# Tuning a nanobody against adenylate kinase

The target is adenylate kinase from Crateriforma conspicua: MNASNRRGVDHNDAPVFRIVFIGPPGAGKGTQCRRLSERLSIPHLSTGEMLRATKDGSEVGALVASHIDGGRLAPDDLVMKILTRRLEKADCSSGYLLDGFPRNVQQARLMDDYLSSQDEQLTHVISLCVPQEILIERLARRAETEDRDDDTDETIRVRLEIFESQTRPVLDYYRQSGILTDVDGTGTMDEVSQRLLACVV

The starting binder is a nanobody: EVQLVESGGGLVQTGDSLRLSCAASGSLDGDVTMAWFRQAPGKQRELVARVSYDGKATYADFAKVRFTISRDTAKQTVYLQMSSLRPEDTAVYYCAVIDYDEPYWGQGTQVTVSS

Folding the sequences together gives this model.
């Protein structure tokens, strides 16, 4: 038996990685996602990029364009259509790393339902944890480097509060199902990358 | 990408009222918070008020009595009703949409309150 398929893991020889990555602004999530996805040879998928990339001539693309042009928030069902279309591509056969999805418990449930219908499941959900004061320092330094006056201490604190309130229910959902791993995001970029790799291999 | 268009700024007298509005367009995913910030010359941008998707409003101390934030979720529009304006309220007022990663900002609308 030597066939593989899009959902497939063939024993221990070709592991599949279906990863959800959650982290606050300033945690280094984007950099760590790129590094981990490269180490695992899986695509790094951002929902913002997927939404923009599906403005093509397809039926799904037409629905997305109509909804966005009307100035409406994308409903969870539309986000799921965009996501599942992307996940069916051949480069996702060994897995993927989701960044920025799910953003609420309903999306988390829809993702679980979709994967179950494919006889699959998420393999890892990672929460990158960094103390708030370190996040504030990192975001403030980034604002200086990029000459951004919208990243004041007050603005940064508001962003972090909003992230916490929107993300807490999603983390609770995954923690209750036992799939969530909290990873210390402090230290050097390399130290954090090693901790992240250790969680999935 | 999200585009924000503010309106309603202008020159008014102390004690007057003014209503700012901000319409958001473009791609948004998930529930977002909409907010008003302001920036006076030589000062850092500061929160005036914010409203979550479910309608919960939060105000800075200086705004609690005199300002009211509201939103129309169907139109993706946020409003700031300002009453009893004072010269210290003079600032550029910025609309913001805050989500997971990075806030989106409008170009700002000038509010000037003269005595």

The site centers on a target helix carrying V158, R159, E161, I162 and F163, flanked by charged loop residues R103, R148 and D150. The nanobody meets it with framework residues and its three binding loops, CDR1 to CDR3.

Every structure and outcome here is a computer prediction, untested in the lab. Numbering is sequential along each chain rather than by an antibody scheme, and residues are the binder's unless marked as the target's. Each step mutates the template, the best design so far.

## 1. L28T and Y100D

Q: L28 in CDR1 rests on target L73, and Y100 in CDR3 on target R103 and F163. Is binding lost with L28T and Y100D?

A: Yes, predicted binding declines steeply. No reliable pose emerges. Both mutations shrink hydrophobic surfaces, and either could be responsible.

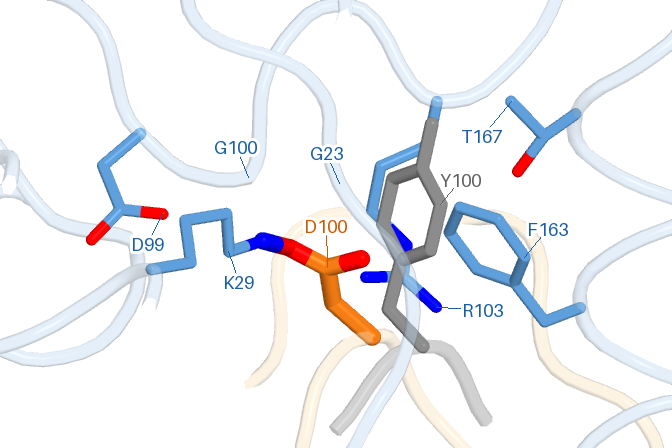
Y100D near target R103 and F163, with the old side chain gray, the new one orange and target residues blue. In every panel, a dashed line is a polar contact in that particular model; the text counts only contacts that most of the models share.

## 2. V32T and Y100T

Q: V32 in CDR1 has no stable contact, while Y100 meets target R103 and F163. How does the V32T/Y100T variant compare with the template?

A: It falls short in predicted affinity. T100 keeps target F163 but loses R103. T32 makes no lasting contact, though it could affect the loop's shape.

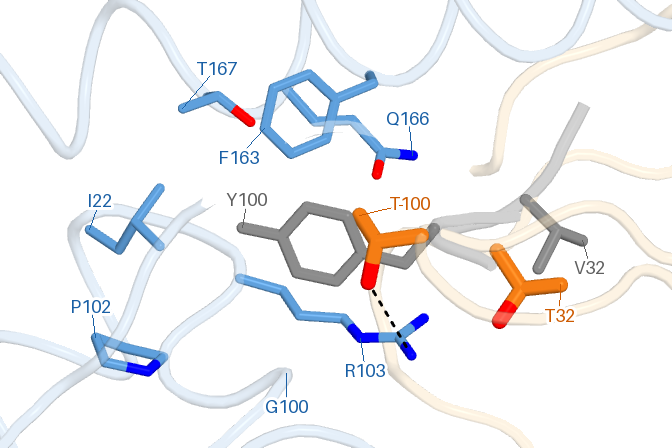
Y100T and V32T near target R103, F163 and T167.

## 3. G26V, D99G and E102T

Q: G26 in CDR1 grazes target I68. In CDR3, D99 and E102 form salt bridges with target R103 and R148. What's the likely effect of G26V, D99G and E102T?

A: Likely a loss in binding. Both bridges vanish, as does D101's to target K29, with almost nothing to replace them. That combined cost may explain the decline.

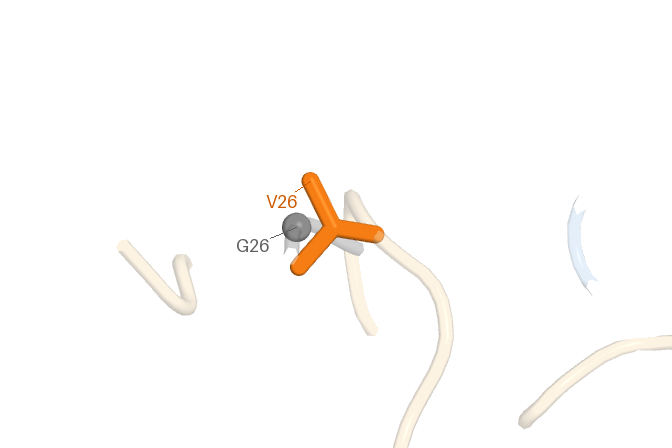
G26V, with the old binder laid onto the new pose and no target residue close enough to draw.

## 4. G26L and D101W

Q: G26 brushes target I68. D101 in CDR3 pairs with target K29 and R103, and its backbone hydrogen-bonds to target R159. Is binding lost with G26L and D101W?

A: Yes, modelled binding declines. The pose is uncertain, but tryptophan cannot replace an acid between two positive charges. Leucine might also strain CDR1.

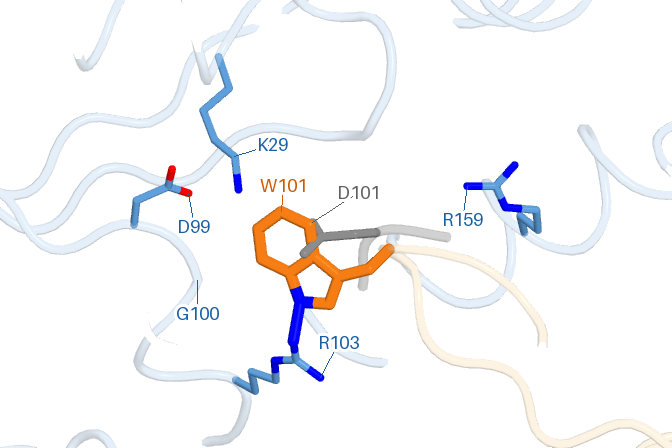
D101W near target K29, R103 and R159.

## 5. D99N, Y100H and E102T

Q: D99 and E102 pair with target R103 and R148, and Y100 lies against target R103 and F163. How does D99N/Y100H/E102T compare with the template?

A: It falls far short in predicted affinity, with no dependable pose. Removing two acids while changing the ring between them may disrupt too much of CDR3.

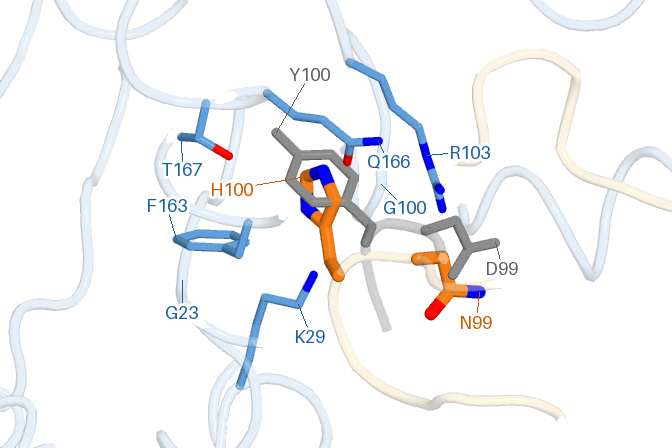
Y100H and D99N near target R103, F163 and Q166.

## 6. D29E, Y53W and I98T

Q: D29 in CDR1 pairs with target R103, Y53 in CDR2 touches target L73, and I98 in CDR3 sits on target R159 and I162. What's the likely effect of D29E, Y53W and I98T?

A: Likely a large loss in binding. Without a trustworthy pose, contacts cannot explain it, though threonine offers the helix less hydrophobic surface than isoleucine.

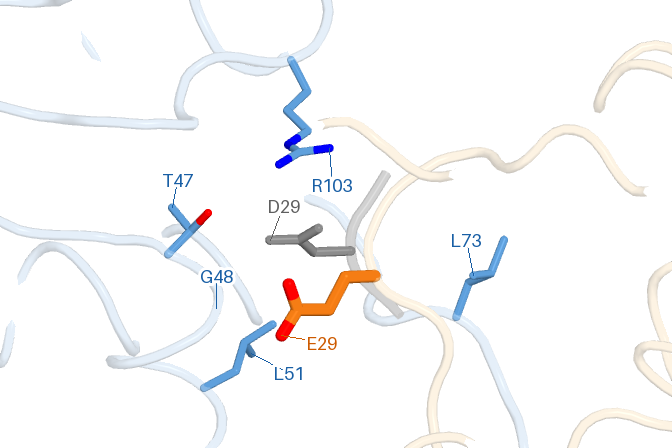
D29E near target L73 and R103, with the variant laid onto the earlier pose.

## 7. S27G, I98K and P103I

Q: S27 in CDR1 skims target I68. I98 and its CDR3 neighbor P103 both touch target R159, and I98 also meets target I162. Is binding lost with S27G, I98K and P103I?

A: Yes, predicted binding drops sharply, and no convincing pose forms. Lysine may be repelled by target R159, while losing proline could loosen CDR3.

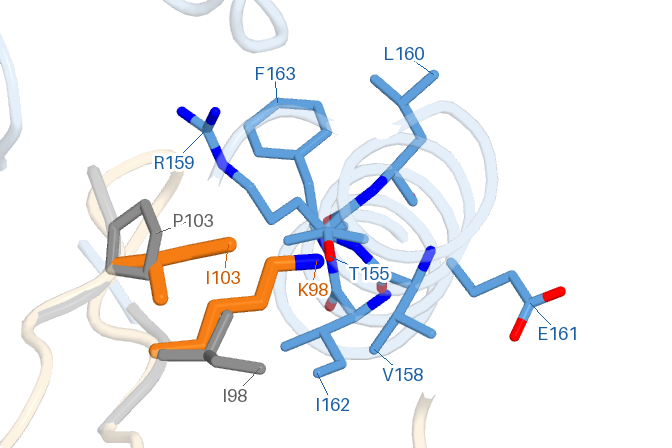
I98K and P103I near target V158, R159 and I162, with the variant laid onto the earlier pose.

## 8. T33V and E102R

Q: T33 in CDR1 touches target I162, and E102 pairs with target R148. How does T33V/E102R compare with the template?

A: It outperforms the template in predicted affinity and replaces it. V33 covers target V158 and I162, a hydrophobic patch that plausibly prefers a methyl to a hydroxyl. R102 finds a different salt-bridge partner, target D150. An unfavorable approach between E46 and target E154 also disappears. Either mutation could drive the gain.

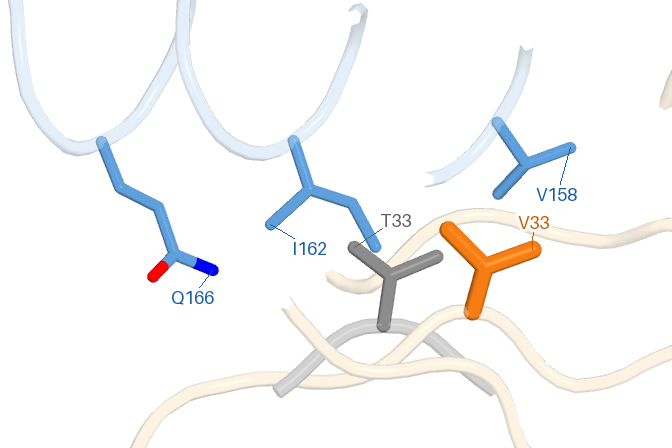
T33V near target V158, I162 and Q166.

## 9. G30N and R50L

Q: G30 in CDR1 grazes target L73 and Q166. R50 in CDR2 lies on target V158 and pairs with target E161. What's the likely effect of G30N and R50L?

A: Likely a loss in binding. L50 gives up the salt bridge and hardly reaches target V158. N30's glancing contacts apparently cannot compensate.

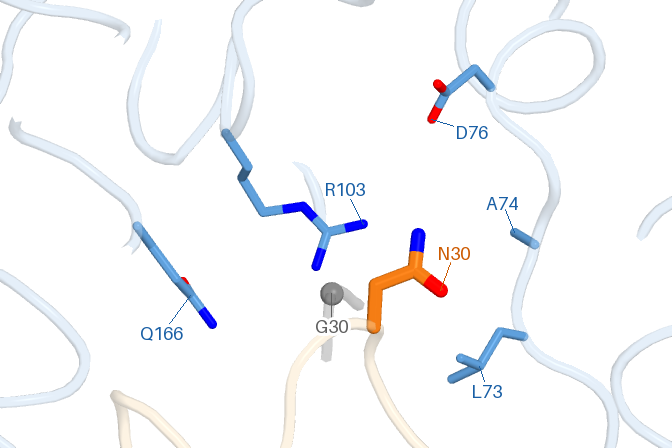
G30N near target L73, A74 and D76.

## 10. D31V and T58Y

Q: In CDR1, D31's backbone hydrogen-bonds to target Q166, while T58 in CDR2 has no stable contact. Is binding lost with D31V and T58Y?

A: No, predicted binding is roughly preserved, and the template stays. V31 rests against target Q166, perhaps an even trade for the hydrogen bond. Y58 remains unengaged.

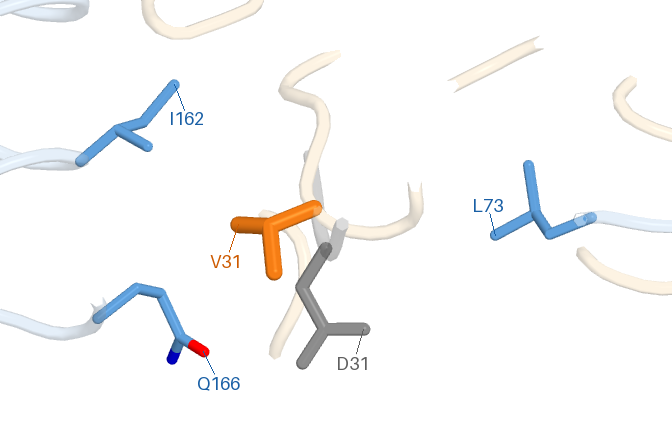
D31V near target L73, I162 and Q166.

## 11. G30D and R102Q

Q: G30 lightly touches target L73 and Q166, and R102 pairs with target D150. How does G30D/R102Q compare with the template?

A: It falls far short in predicted affinity. Neutral Q102 loses the salt bridge, a plausible cause. D30 finds no partner and may disturb CDR1, where L28 leaves target L73.

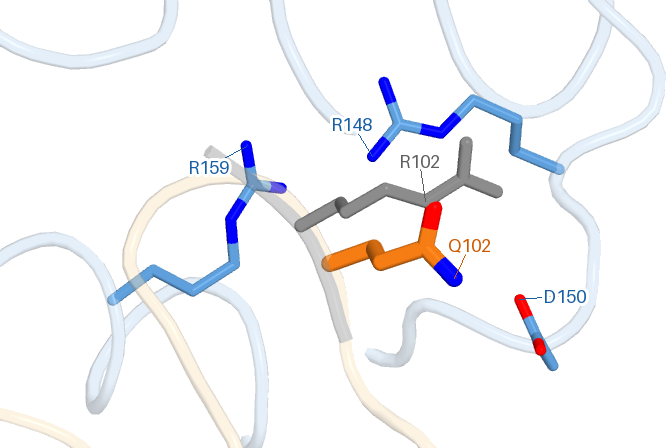
R102Q near target R148, D150 and R159.

## 12. Y53W and Y100V

Q: Y53 now has no stable contact. Y100 touches target P25, R103 and F163 and hydrogen-bonds to target G23, K29 and R159. What's the likely effect of Y53W and Y100V?

A: Likely a gain in binding, so this becomes the template. W53 reaches target I162 and S165. V100 keeps target P25, F163 and the backbone bond to R159, while D29 engages target R103 more closely. The larger ring's packing may help, although Y53W also appeared in step 6's much weaker prediction, with different companions.

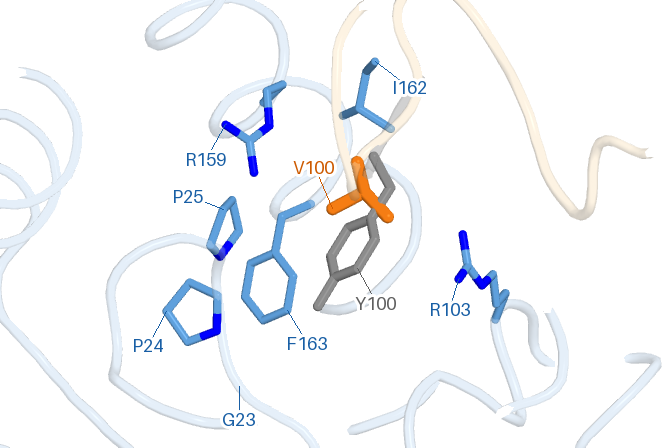
Y100V near target P25, R159 and F163.

## 13. D29E, V100M and R102Y

Q: D29 touches target L51 and V79 and bonds with target R103 and Q107. V100 sits on target P25 and F163, and R102 pairs with target D150. Is binding lost with D29E, V100M and R102Y?

A: Yes, computed binding declines. E29 keeps only its salt bridge to target R103, and Y102 trades its bridge for packing on target R148. M100 preserves valine's contacts, so the other two are likelier causes.

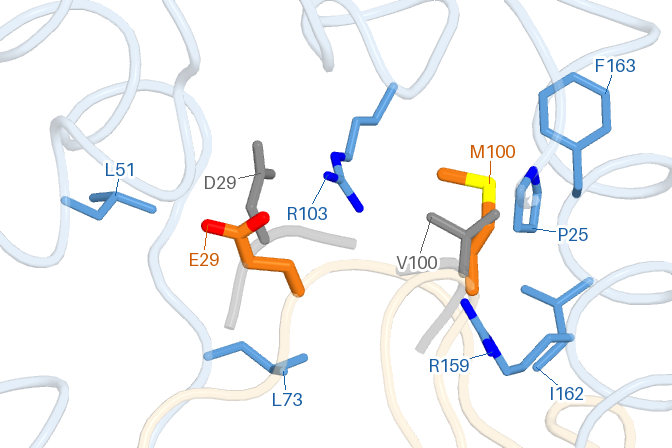
D29E and V100M near target P25, R103 and F163.

## 14. S27I, D99T and V100Q

Q: S27 touches target L51, D99 now just brushes target R159 and I162, and V100 meets target P25 and F163. How does S27I/D99T/V100Q compare with the template?

A: It outperforms the template in predicted affinity and is carried forward. Q100 lies along target R103, I162 and F163, keeps the backbone bond to R159 and adds a hydrogen bond to target T167. Glutamine's reach and polar tip seem well suited here. I27 and T99 touch little, but may contribute indirectly: L28 moves onto target L51, and D31 bonds to target N104.

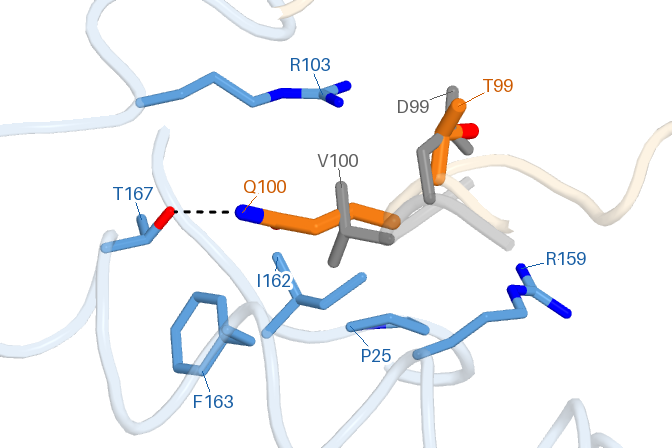
V100Q and D99T near target I162, F163 and T167.

## 15. R50S and Q100W

Q: R50 engages target V158 and E161, while Q100 spans target R103, I162, F163 and T167. What's the likely effect of R50S and Q100W?

A: Likely a loss in binding. The pose shifts, S50 loses contact, and W100 gains target Q166 but drops the bond to T167. Extra bulk apparently cannot replace those polar links.

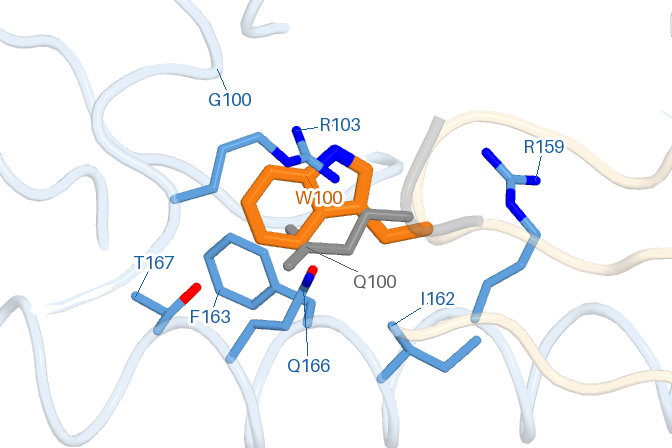
Q100W near target F163, Q166 and T167.

## 16. V33N, T99Y and Q100Y

Q: V33 covers target V158 and I162, T99 skims target R159 and I162, and Q100 bonds to target R159 and T167. Is binding lost with V33N, T99Y and Q100Y?

A: Yes, predicted binding declines steeply. The binder repositions, with Y100 leaving the helix for target T47, G48 and L51. N33 bonds to target Q166 but loses V158. Tyrosine fitted position 100 earlier, so the combination is probably responsible.

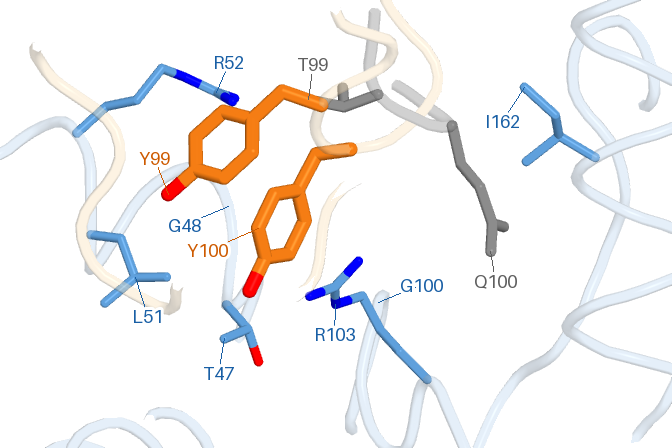
Q100Y and T99Y near target T47, G48, L51 and R103.

## What this target wants

The best design comes from step 14 and carries S27I, T33V, Y53W, D99T, Y100Q and E102R. Its interface is confidently modelled, and its predicted binding is far better than the start's.

Its sequence is: EVQLVESGGGLVQTGDSLRLSCAASGILDGDVVMAWFRQAPGKQRELVARVSWDGKATYADFAKVRFTISRDTAKQTVYLQMSSLRPEDTAVYYCAVITQDRPYWGQGTQVTVSS

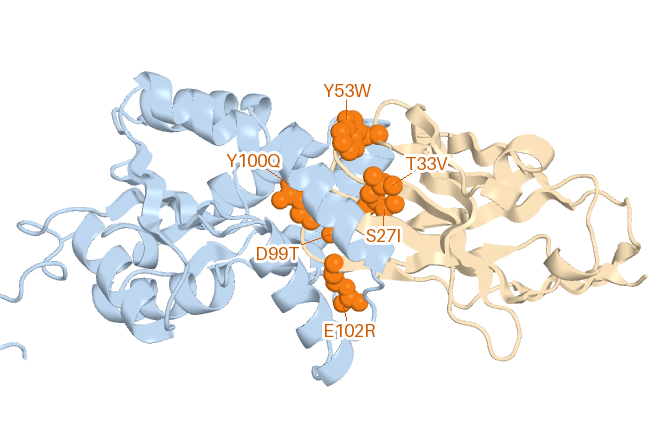
The final complex, with the target pale blue, the binder pale orange and the changed side chains as orange spheres.

The predictions favor hydrophobic cover for the target helix: V33, W53 and I98 around target V158 and I162, supported by framework F37 and W105 on target T155. At position 100 they favor glutamine, which packs on target F163 while bonding to T167.

Around this core they favor matched charges: R50 for target E161, D101 for target R103 and R102 for target D150. Variants that removed these charges, or put a polar or charged residue at 98, all had weaker predicted binding. Because mutations always came in groups, each preference is an inference. The predictions argue most consistently against giving up those salt bridges or the hydrophobic contact with the helix.